Engineer: The target is a BrnT family toxin: MEFEWDDDKAAANLRKHGVAFEDAVRVFFDPLAIREQDRVVDGEERWQIIGTIGGYTLLLVAHTTTDQNNGKELIRIISARKAEKIERRRYEAS

The starting nanobody is: EVQLQASGGGFVQPGGSLRLSCAASGYTFKYFDMGWFRQAPGKEREFVSAIDSNGDGKTYYADSVKGRFTISRDNSKNTVYLQMNSLRAEDTATYYCAPVALVNGKFISVFPGYWGQGTQVTVSS

Predicted complex (target, then binder):
Amino acid sequence: MEFEWDDDKAAANLRKHGVAFEDAVRVFFDPLAIREQDRVVDGEERWQIIGTIGGYTLLLVAHTTTDQNNGKELIRIISARKAEKIERRRYEAS
Amino acid sequence: EVQLQASGGGFVQPGGSLRLSCAASGYTFKYFDMGWFRQAPGKEREFVSAIDSNGDGKTYYADSVKGRFTISRDNSKNTVYLQMNSLRAEDTATYYCAPVALVNGKFISVFPGYWGQGTQVTVSS
Repeated sequence: MEFEWDDDKAAANLRKHGVAFEDAVRVFFDPLAIREQDRVVDGEERWQIIGTIGGYTLLLVAHTTTDQNNGKELIRIISARKAEKIERRRYEAS
Repeated sequence: EVQLQASGGGFVQPGGSLRLSCAASGYTFKYFDMGWFRQAPGKEREFVSAIDSNGDGKTYYADSVKGRFTISRDNSKNTVYLQMNSLRAEDTATYYCAPVALVNGKFISVFPGYWGQGTQVTVSS
């Protein structure tokens, strides 16, 4: 997997939600993470992933995904926040 | 419970060689790209080399080490290696290994905080 994001969006997300996109990357390596497609916007698939970054921290991360010619998936992080009670229940039920 | 144990450092004269090893545990090693970083006293940790987890084993090097260092991995031993040849004084540092991801064109550790103790490499006459 390869990751990217807009630096201004990362800074705004940190101010609003207290979550750095660098930390949100770790969610994609949680073997118990729940990933679901949200919608398609301008031909781009929008996804949500719920997963842990260690300890008791569970995040909801909004992202896109694109298959690349090099065999690696490209993930663009759009937003990241701490999971709410409903999302934690979904994660724990999986 | 991620553990990363680098070893193989030591004292060597300029032009010498060393081979570093990093044993990894607490995660499924074969699914992660692996990298080497180094940190000299008073400096920030910097990227040295990375190797893909996939079957083609693509390798990446910082410009300062290209042609001198060779990264490799053995998934059966959960181990990544760094062969360092033609060592220079500026290669003196503590060397660390980590699983990595490419983020905005840069390799970063996927598990920050799990660097381990590293292994010291000292190149001096």

Analyst: All structures and effects on binding here are inferred by computation rather than observed.

Engineer: Numbering each chain sequentially, what does G55S in the binder's CDR2 do?

Analyst: It is predicted to be harmless, with no gain. Neither glycine nor serine keeps a steady contact with the target, so the added hydroxyl apparently has no partner. The parent sequence, meaning the best design so far, stays as it is.

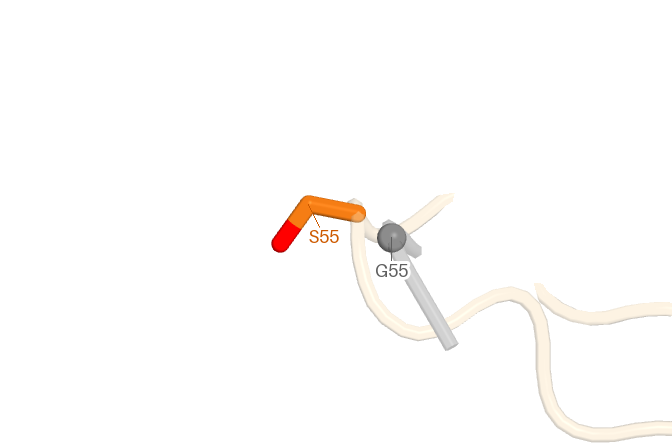
Close-up of G55S, old side chain gray and new orange; target residues, blue in the close-ups, are too distant to appear here. Here and below, any dashes link polar atoms that lie close in one sampled model; the description keeps to bonds found in a majority of the models.

Engineer: What about L102W, in CDR3?

Analyst: Affinity is expected to stay about the same, and leucine remains. Both residues rest against target E2 and form a backbone-to-backbone hydrogen bond with target F3. That bond needs no particular side chain, which may explain the tolerance.

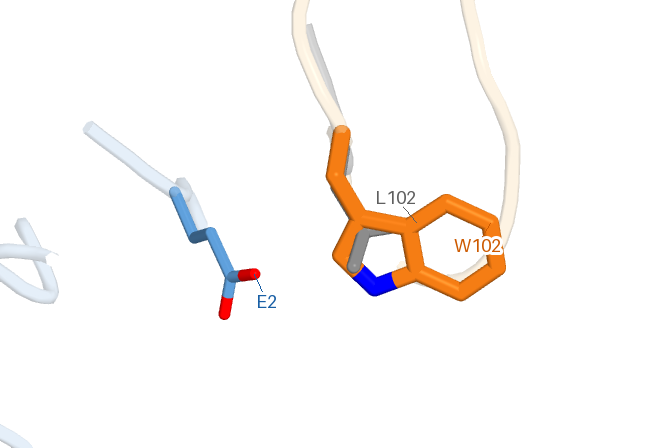
Binder swap L102W beside target E2.

Engineer: And a candidate combining V103F and V110L, both in CDR3?

Analyst: The pair is predicted to be very harmful and is dropped. In the parent sequence, V103 nestles against target F3, W5 and V25, while V110 touches target F29. With both enlarged, the binder cannot be placed with confidence. Crowding is plausible, but this candidate cannot tell us which swap is responsible.

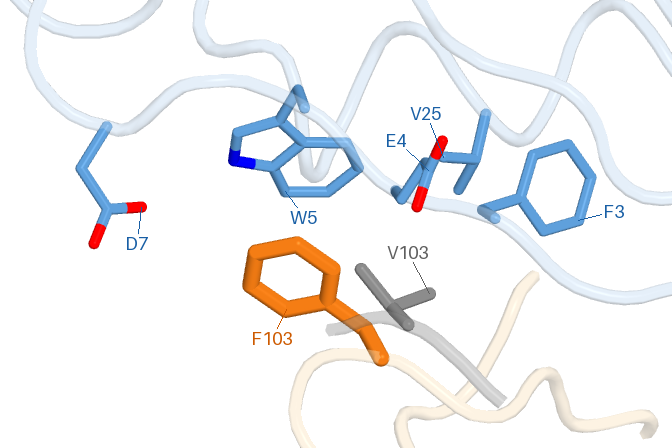
Binder swap V103F with target F3, E4, W5, D7 and V25.

Engineer: How does V103R fare?

Analyst: It is expected to reduce affinity sharply, so valine stays. No reliable bound arrangement emerges. Target F3, W5 and V25 form a hydrophobic patch, probably a poor home for a long, charged side chain that prefers water.

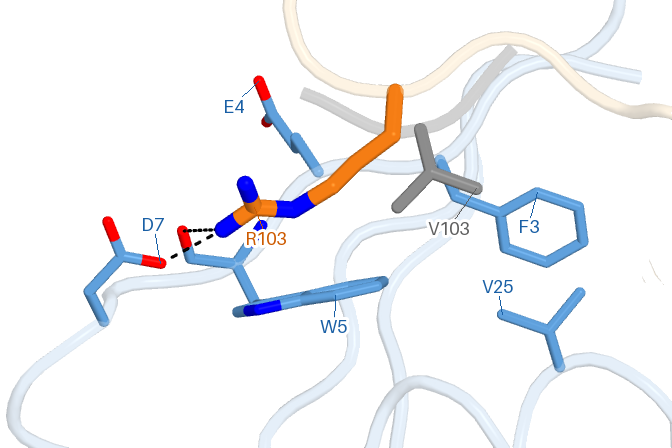
Binder swap V103R with target F3, E4, W5, D7 and V25.

Engineer: What happens with P112K, further along CDR3?

Analyst: Predicted affinity hardly moves, and proline is retained. Proline lies against target R26, whereas lysine only grazes that similarly charged residue. Elsewhere, binder Y60 gains a hydrogen bond to target K72, so the changes may offset each other.

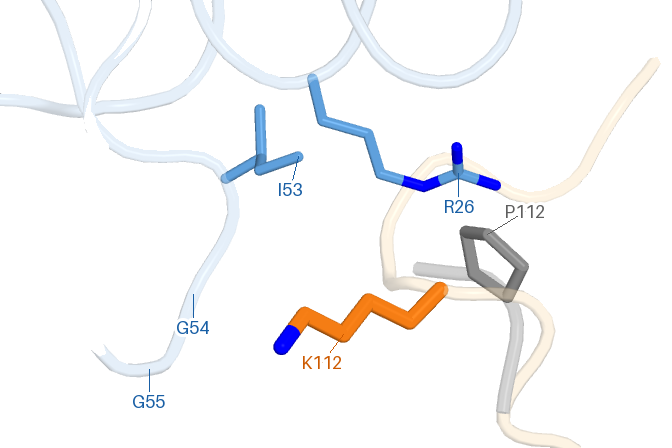
Binder swap P112K with target R26, I53, G54 and G55.

Engineer: And D52W, in CDR2?

Analyst: This is predicted to be neutral and is not carried forward. Aspartate forms a salt bridge with target K72; tryptophan instead leans on target N70 and K72. The broad ring's packing seems to compensate for the lost charge pair.

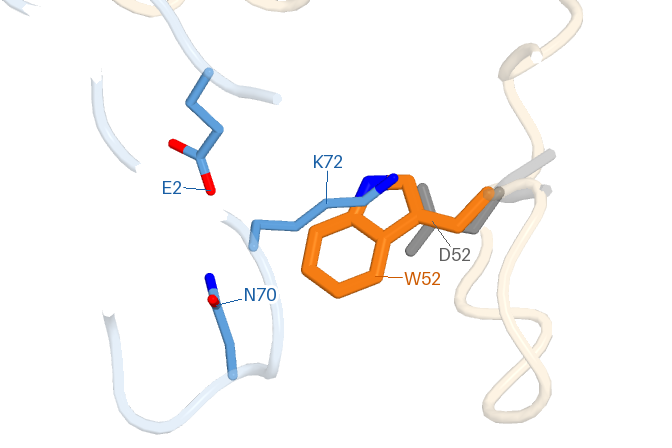
Binder swap D52W with target E2, N70 and K72.

Engineer: What does V103F do by itself?

Analyst: A large loss of affinity is expected, and the swap is rejected. Valine's fit against target F3, W5 and V25 gives way to an uncertain placement, even without V110L. Phenylalanine is hydrophobic too, so size or shape probably matters here as well.

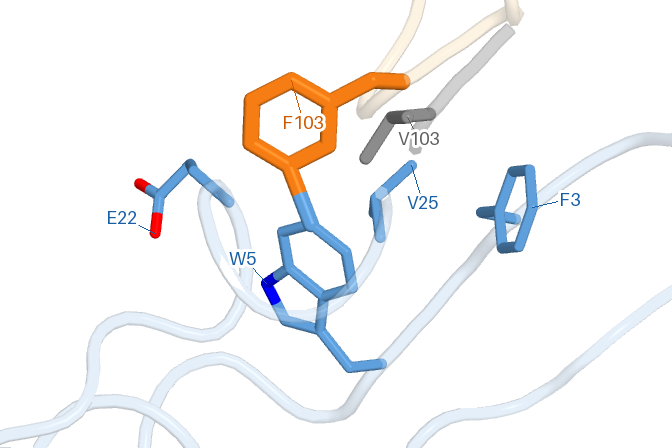
Binder swap V103F with target F3, W5, E22 and V25.

Engineer: What about its CDR3 neighbor, with N104Y?

Analyst: That is predicted to be harmful, so the parent sequence stands. Asparagine pairs its backbone with that of target F3 and also hydrogen-bonds to the backbone of target W5. The tyrosine complex is too uncertain to interpret, though a rigid ring may suit that bonding geometry poorly.

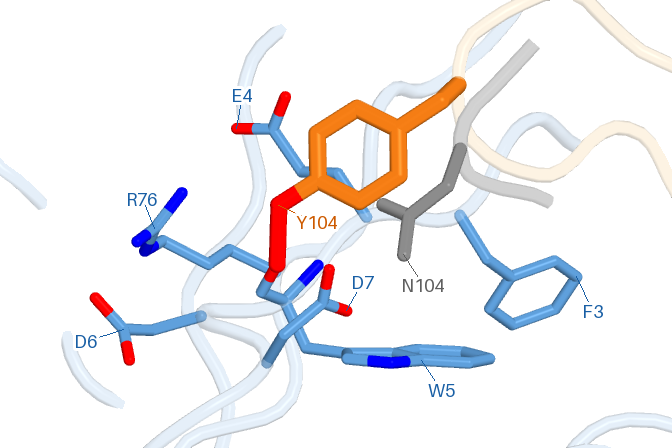
Binder swap N104Y with target F3, E4, W5, D6, D7 and R76.

Engineer: Suppose a candidate carries Y31D in CDR1 and F111K in CDR3?

Analyst: Together they are expected to enhance affinity, and both enter the parent sequence. Each trades an aromatic side chain for a charged one, but neither position touches the target consistently, before or after. The contacts don't explain the gain, and neither swap can be credited alone.

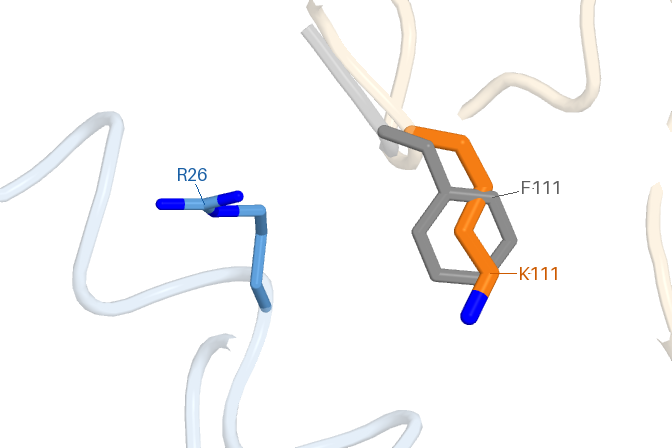
Binder swap F111K with target R26.

Engineer: On that background, what does F107W in CDR3 do?

Analyst: It is predicted to be helpful and is carried forward. Tryptophan offers a larger aromatic surface, yet like phenylalanine it makes no lasting target contact, so the reason remains unclear.

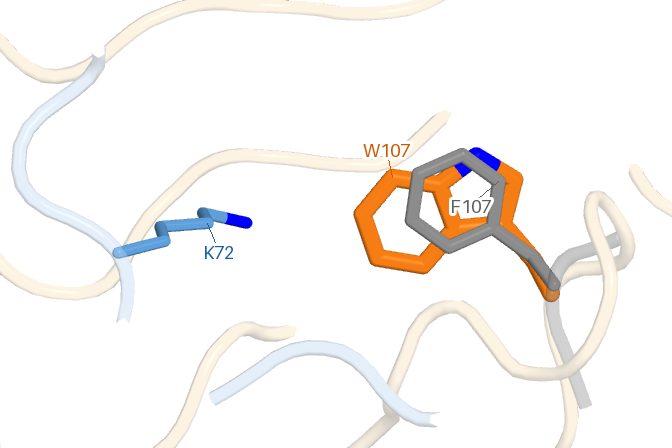
Binder swap F107W with target K72.

Engineer: How about N104Q?

Analyst: Glutamine is expected to enhance affinity and joins the parent sequence. It preserves asparagine's hydrogen bonds to the backbone of target F3 and W5, along with the packing against W5 seen in this background. It adds packing against target E4 and a hydrogen bond to target D7. One extra methylene plausibly gives the amide the necessary reach.

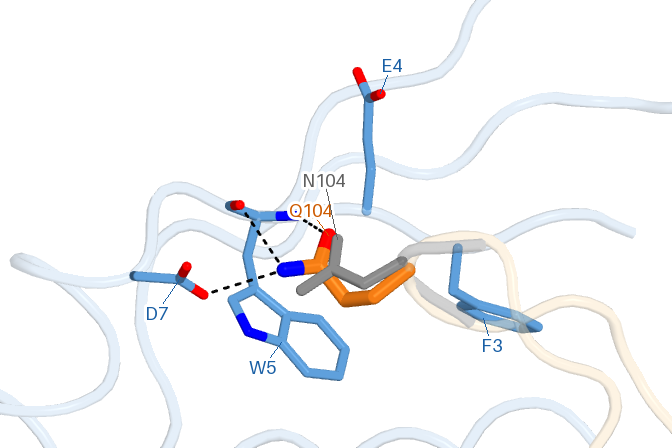
Binder swap N104Q with target F3, E4, W5 and D7.

Engineer: What follows from V110E?

Analyst: The prediction is that it is very harmful, so valine is kept. Valine sits against target F29, while the glutamate candidate has no dependable bound structure. Putting a carboxylate against that nonpolar ring would probably strip away its water with little in return.

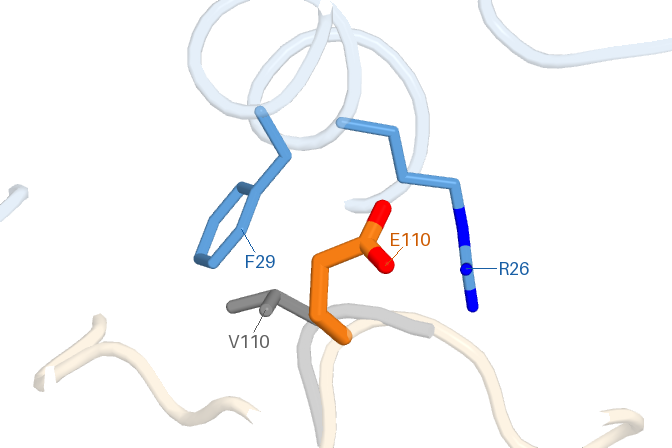
Binder swap V110E with target R26 and F29.

Engineer: And A101L, also in CDR3?

Analyst: It is expected to reduce affinity greatly and is discarded. Alanine touches both target F3 and F29; leucine keeps only F29, and binder V103 loses its contact with target V25. The larger side chain seems to wedge the loop away from the hydrophobic patch.

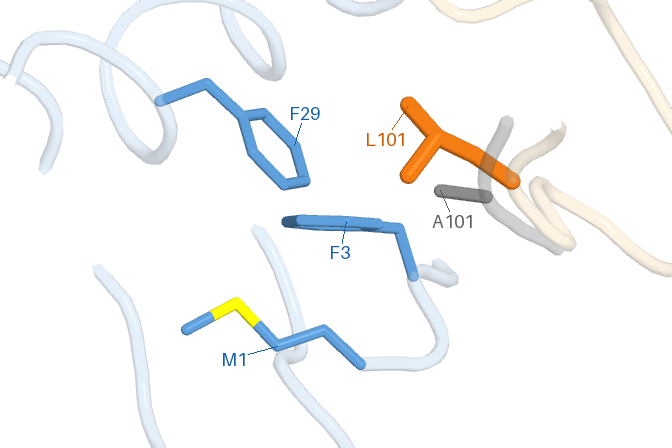
Binder swap A101L with target M1, F3 and F29.

Engineer: Where does L102I land?

Analyst: It is predicted to be harmless but no improvement, so leucine stays. Isoleucine keeps the contact with target E2 and the backbone bond to target F3, and also touches target K72. As with tryptophan, the backbone appears to matter more than the side chain.

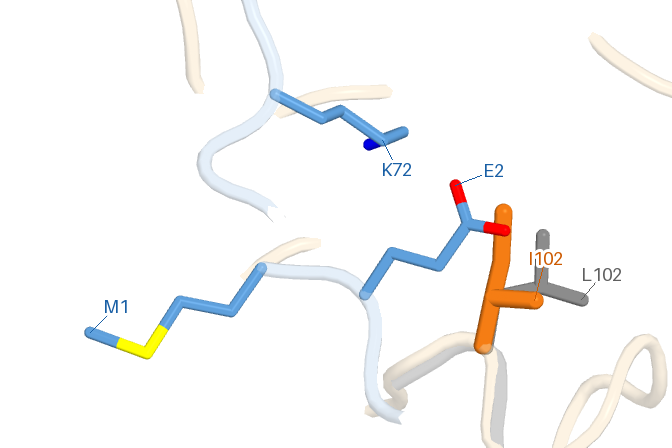
Binder swap L102I with target M1, E2 and K72.

Engineer: What about Q104Y in the current parent sequence?

Analyst: A steep fall in affinity is predicted, and glutamine remains. Tyrosine retains the backbone bond to target F3, and both hydrogen-bonds to and presses against target D7. However, it loses the packing against target E4 and W5 and the bond to W5's backbone. Both amides engage W5, which may be why each outperforms tyrosine.

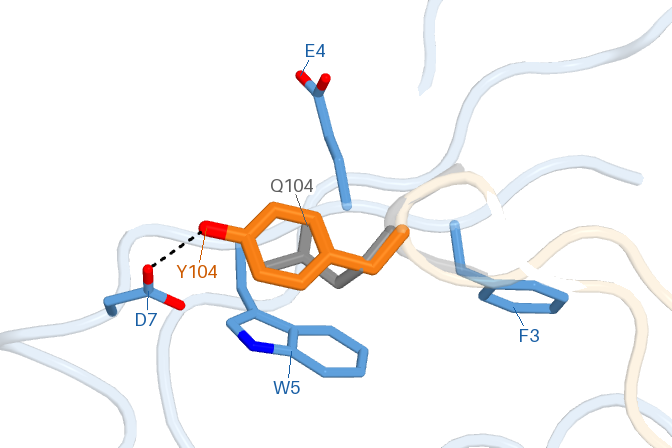
Binder swap Q104Y with target F3, E4, W5 and D7.

Engineer: How does P112W compare?

Analyst: It is expected to reduce affinity and is not kept. Proline touches only target R26, while tryptophan spreads across target R26, F29, D30 and I53. That wider footprint doesn't explain the loss. Since lysine is tolerated, accommodating the bulky ring may cost more than giving up proline.

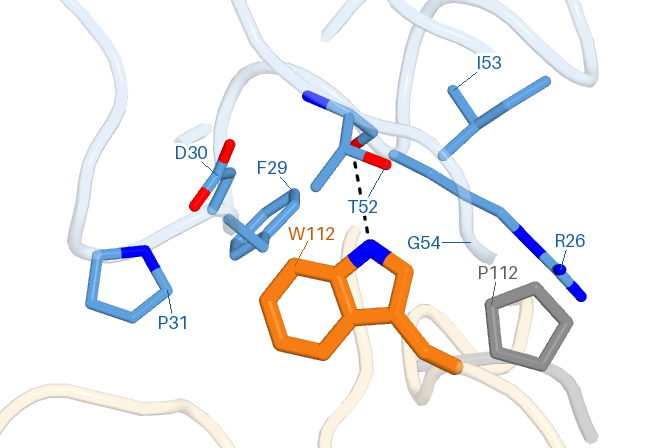
Binder swap P112W, with the old binder laid onto the new pose, near target R26, F29, D30 and I53.

Engineer: And V110L alone?

Analyst: It is predicted to be harmful, leaving the parent sequence unchanged. Leucine meets target F29 just as valine does, so the contacts offer no clear cause. The compact, branched valine may simply fit better.

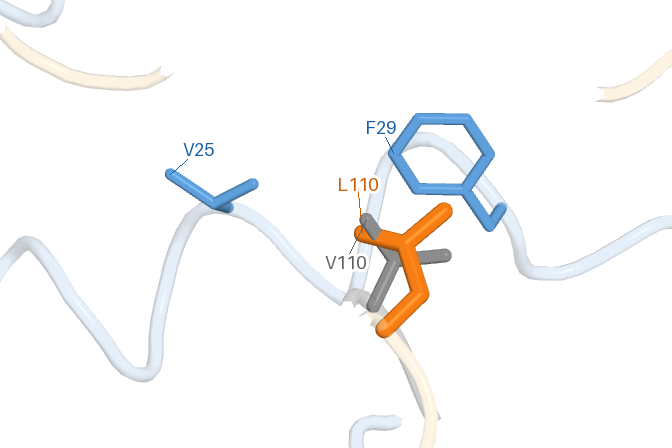
Binder swap V110L with target V25 and F29.

Engineer: Which design comes out best overall?

Analyst: The one carrying Y31D, N104Q, F107W and F111K. It has a confidently modelled interface and is expected to bind far better than the starting nanobody: EVQLQASGGGFVQPGGSLRLSCAASGYTFKDFDMGWFRQAPGKEREFVSAIDSNGDGKTYYADSVKGRFTISRDNSKNTVYLQMNSLRAEDTATYYCAPVALVQGKWISVKPGYWGQGTQVTVSS

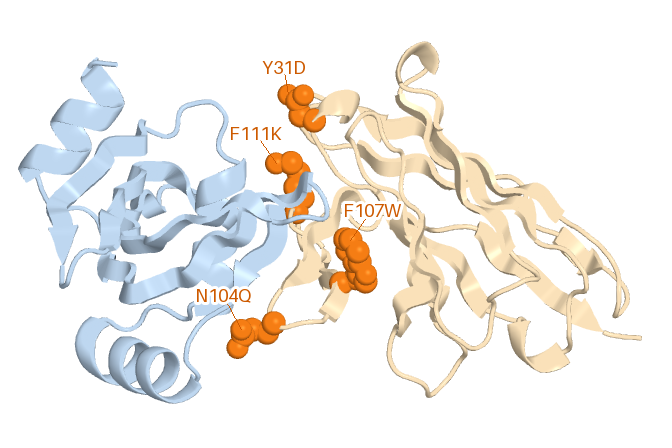
The whole final complex, target pale blue and binder pale orange, with side chains that differ from the start as orange spheres.

Engineer: So what does this target want from a binder?

Analyst: The predictions favor a CDR3 that lays compact, nonpolar side chains on target F3, W5, V25 and F29: alanine at binder position 101 and valine at 103 and 110. Binder positions 102 and 104 hold target F3 through backbone hydrogen bonds. Leucine, isoleucine and tryptophan all serve at 102, while 104 favors glutamine, whose reach spans target W5 and D7.

Around that core, binder F32 meets target F29, binder P112 meets target R26, and binder D33 and D52 pair with target K72, although 52 also accepts tryptophan. Binder W107 and the combination of D31 and K111 are favored for reasons the contacts don't reveal.

The predictions argue against extra bulk at binder positions 101, 103 and 110, arginine at 103, glutamate at 110, tyrosine at 104 and tryptophan at 112. A close fit appears to count for more than touching additional residues.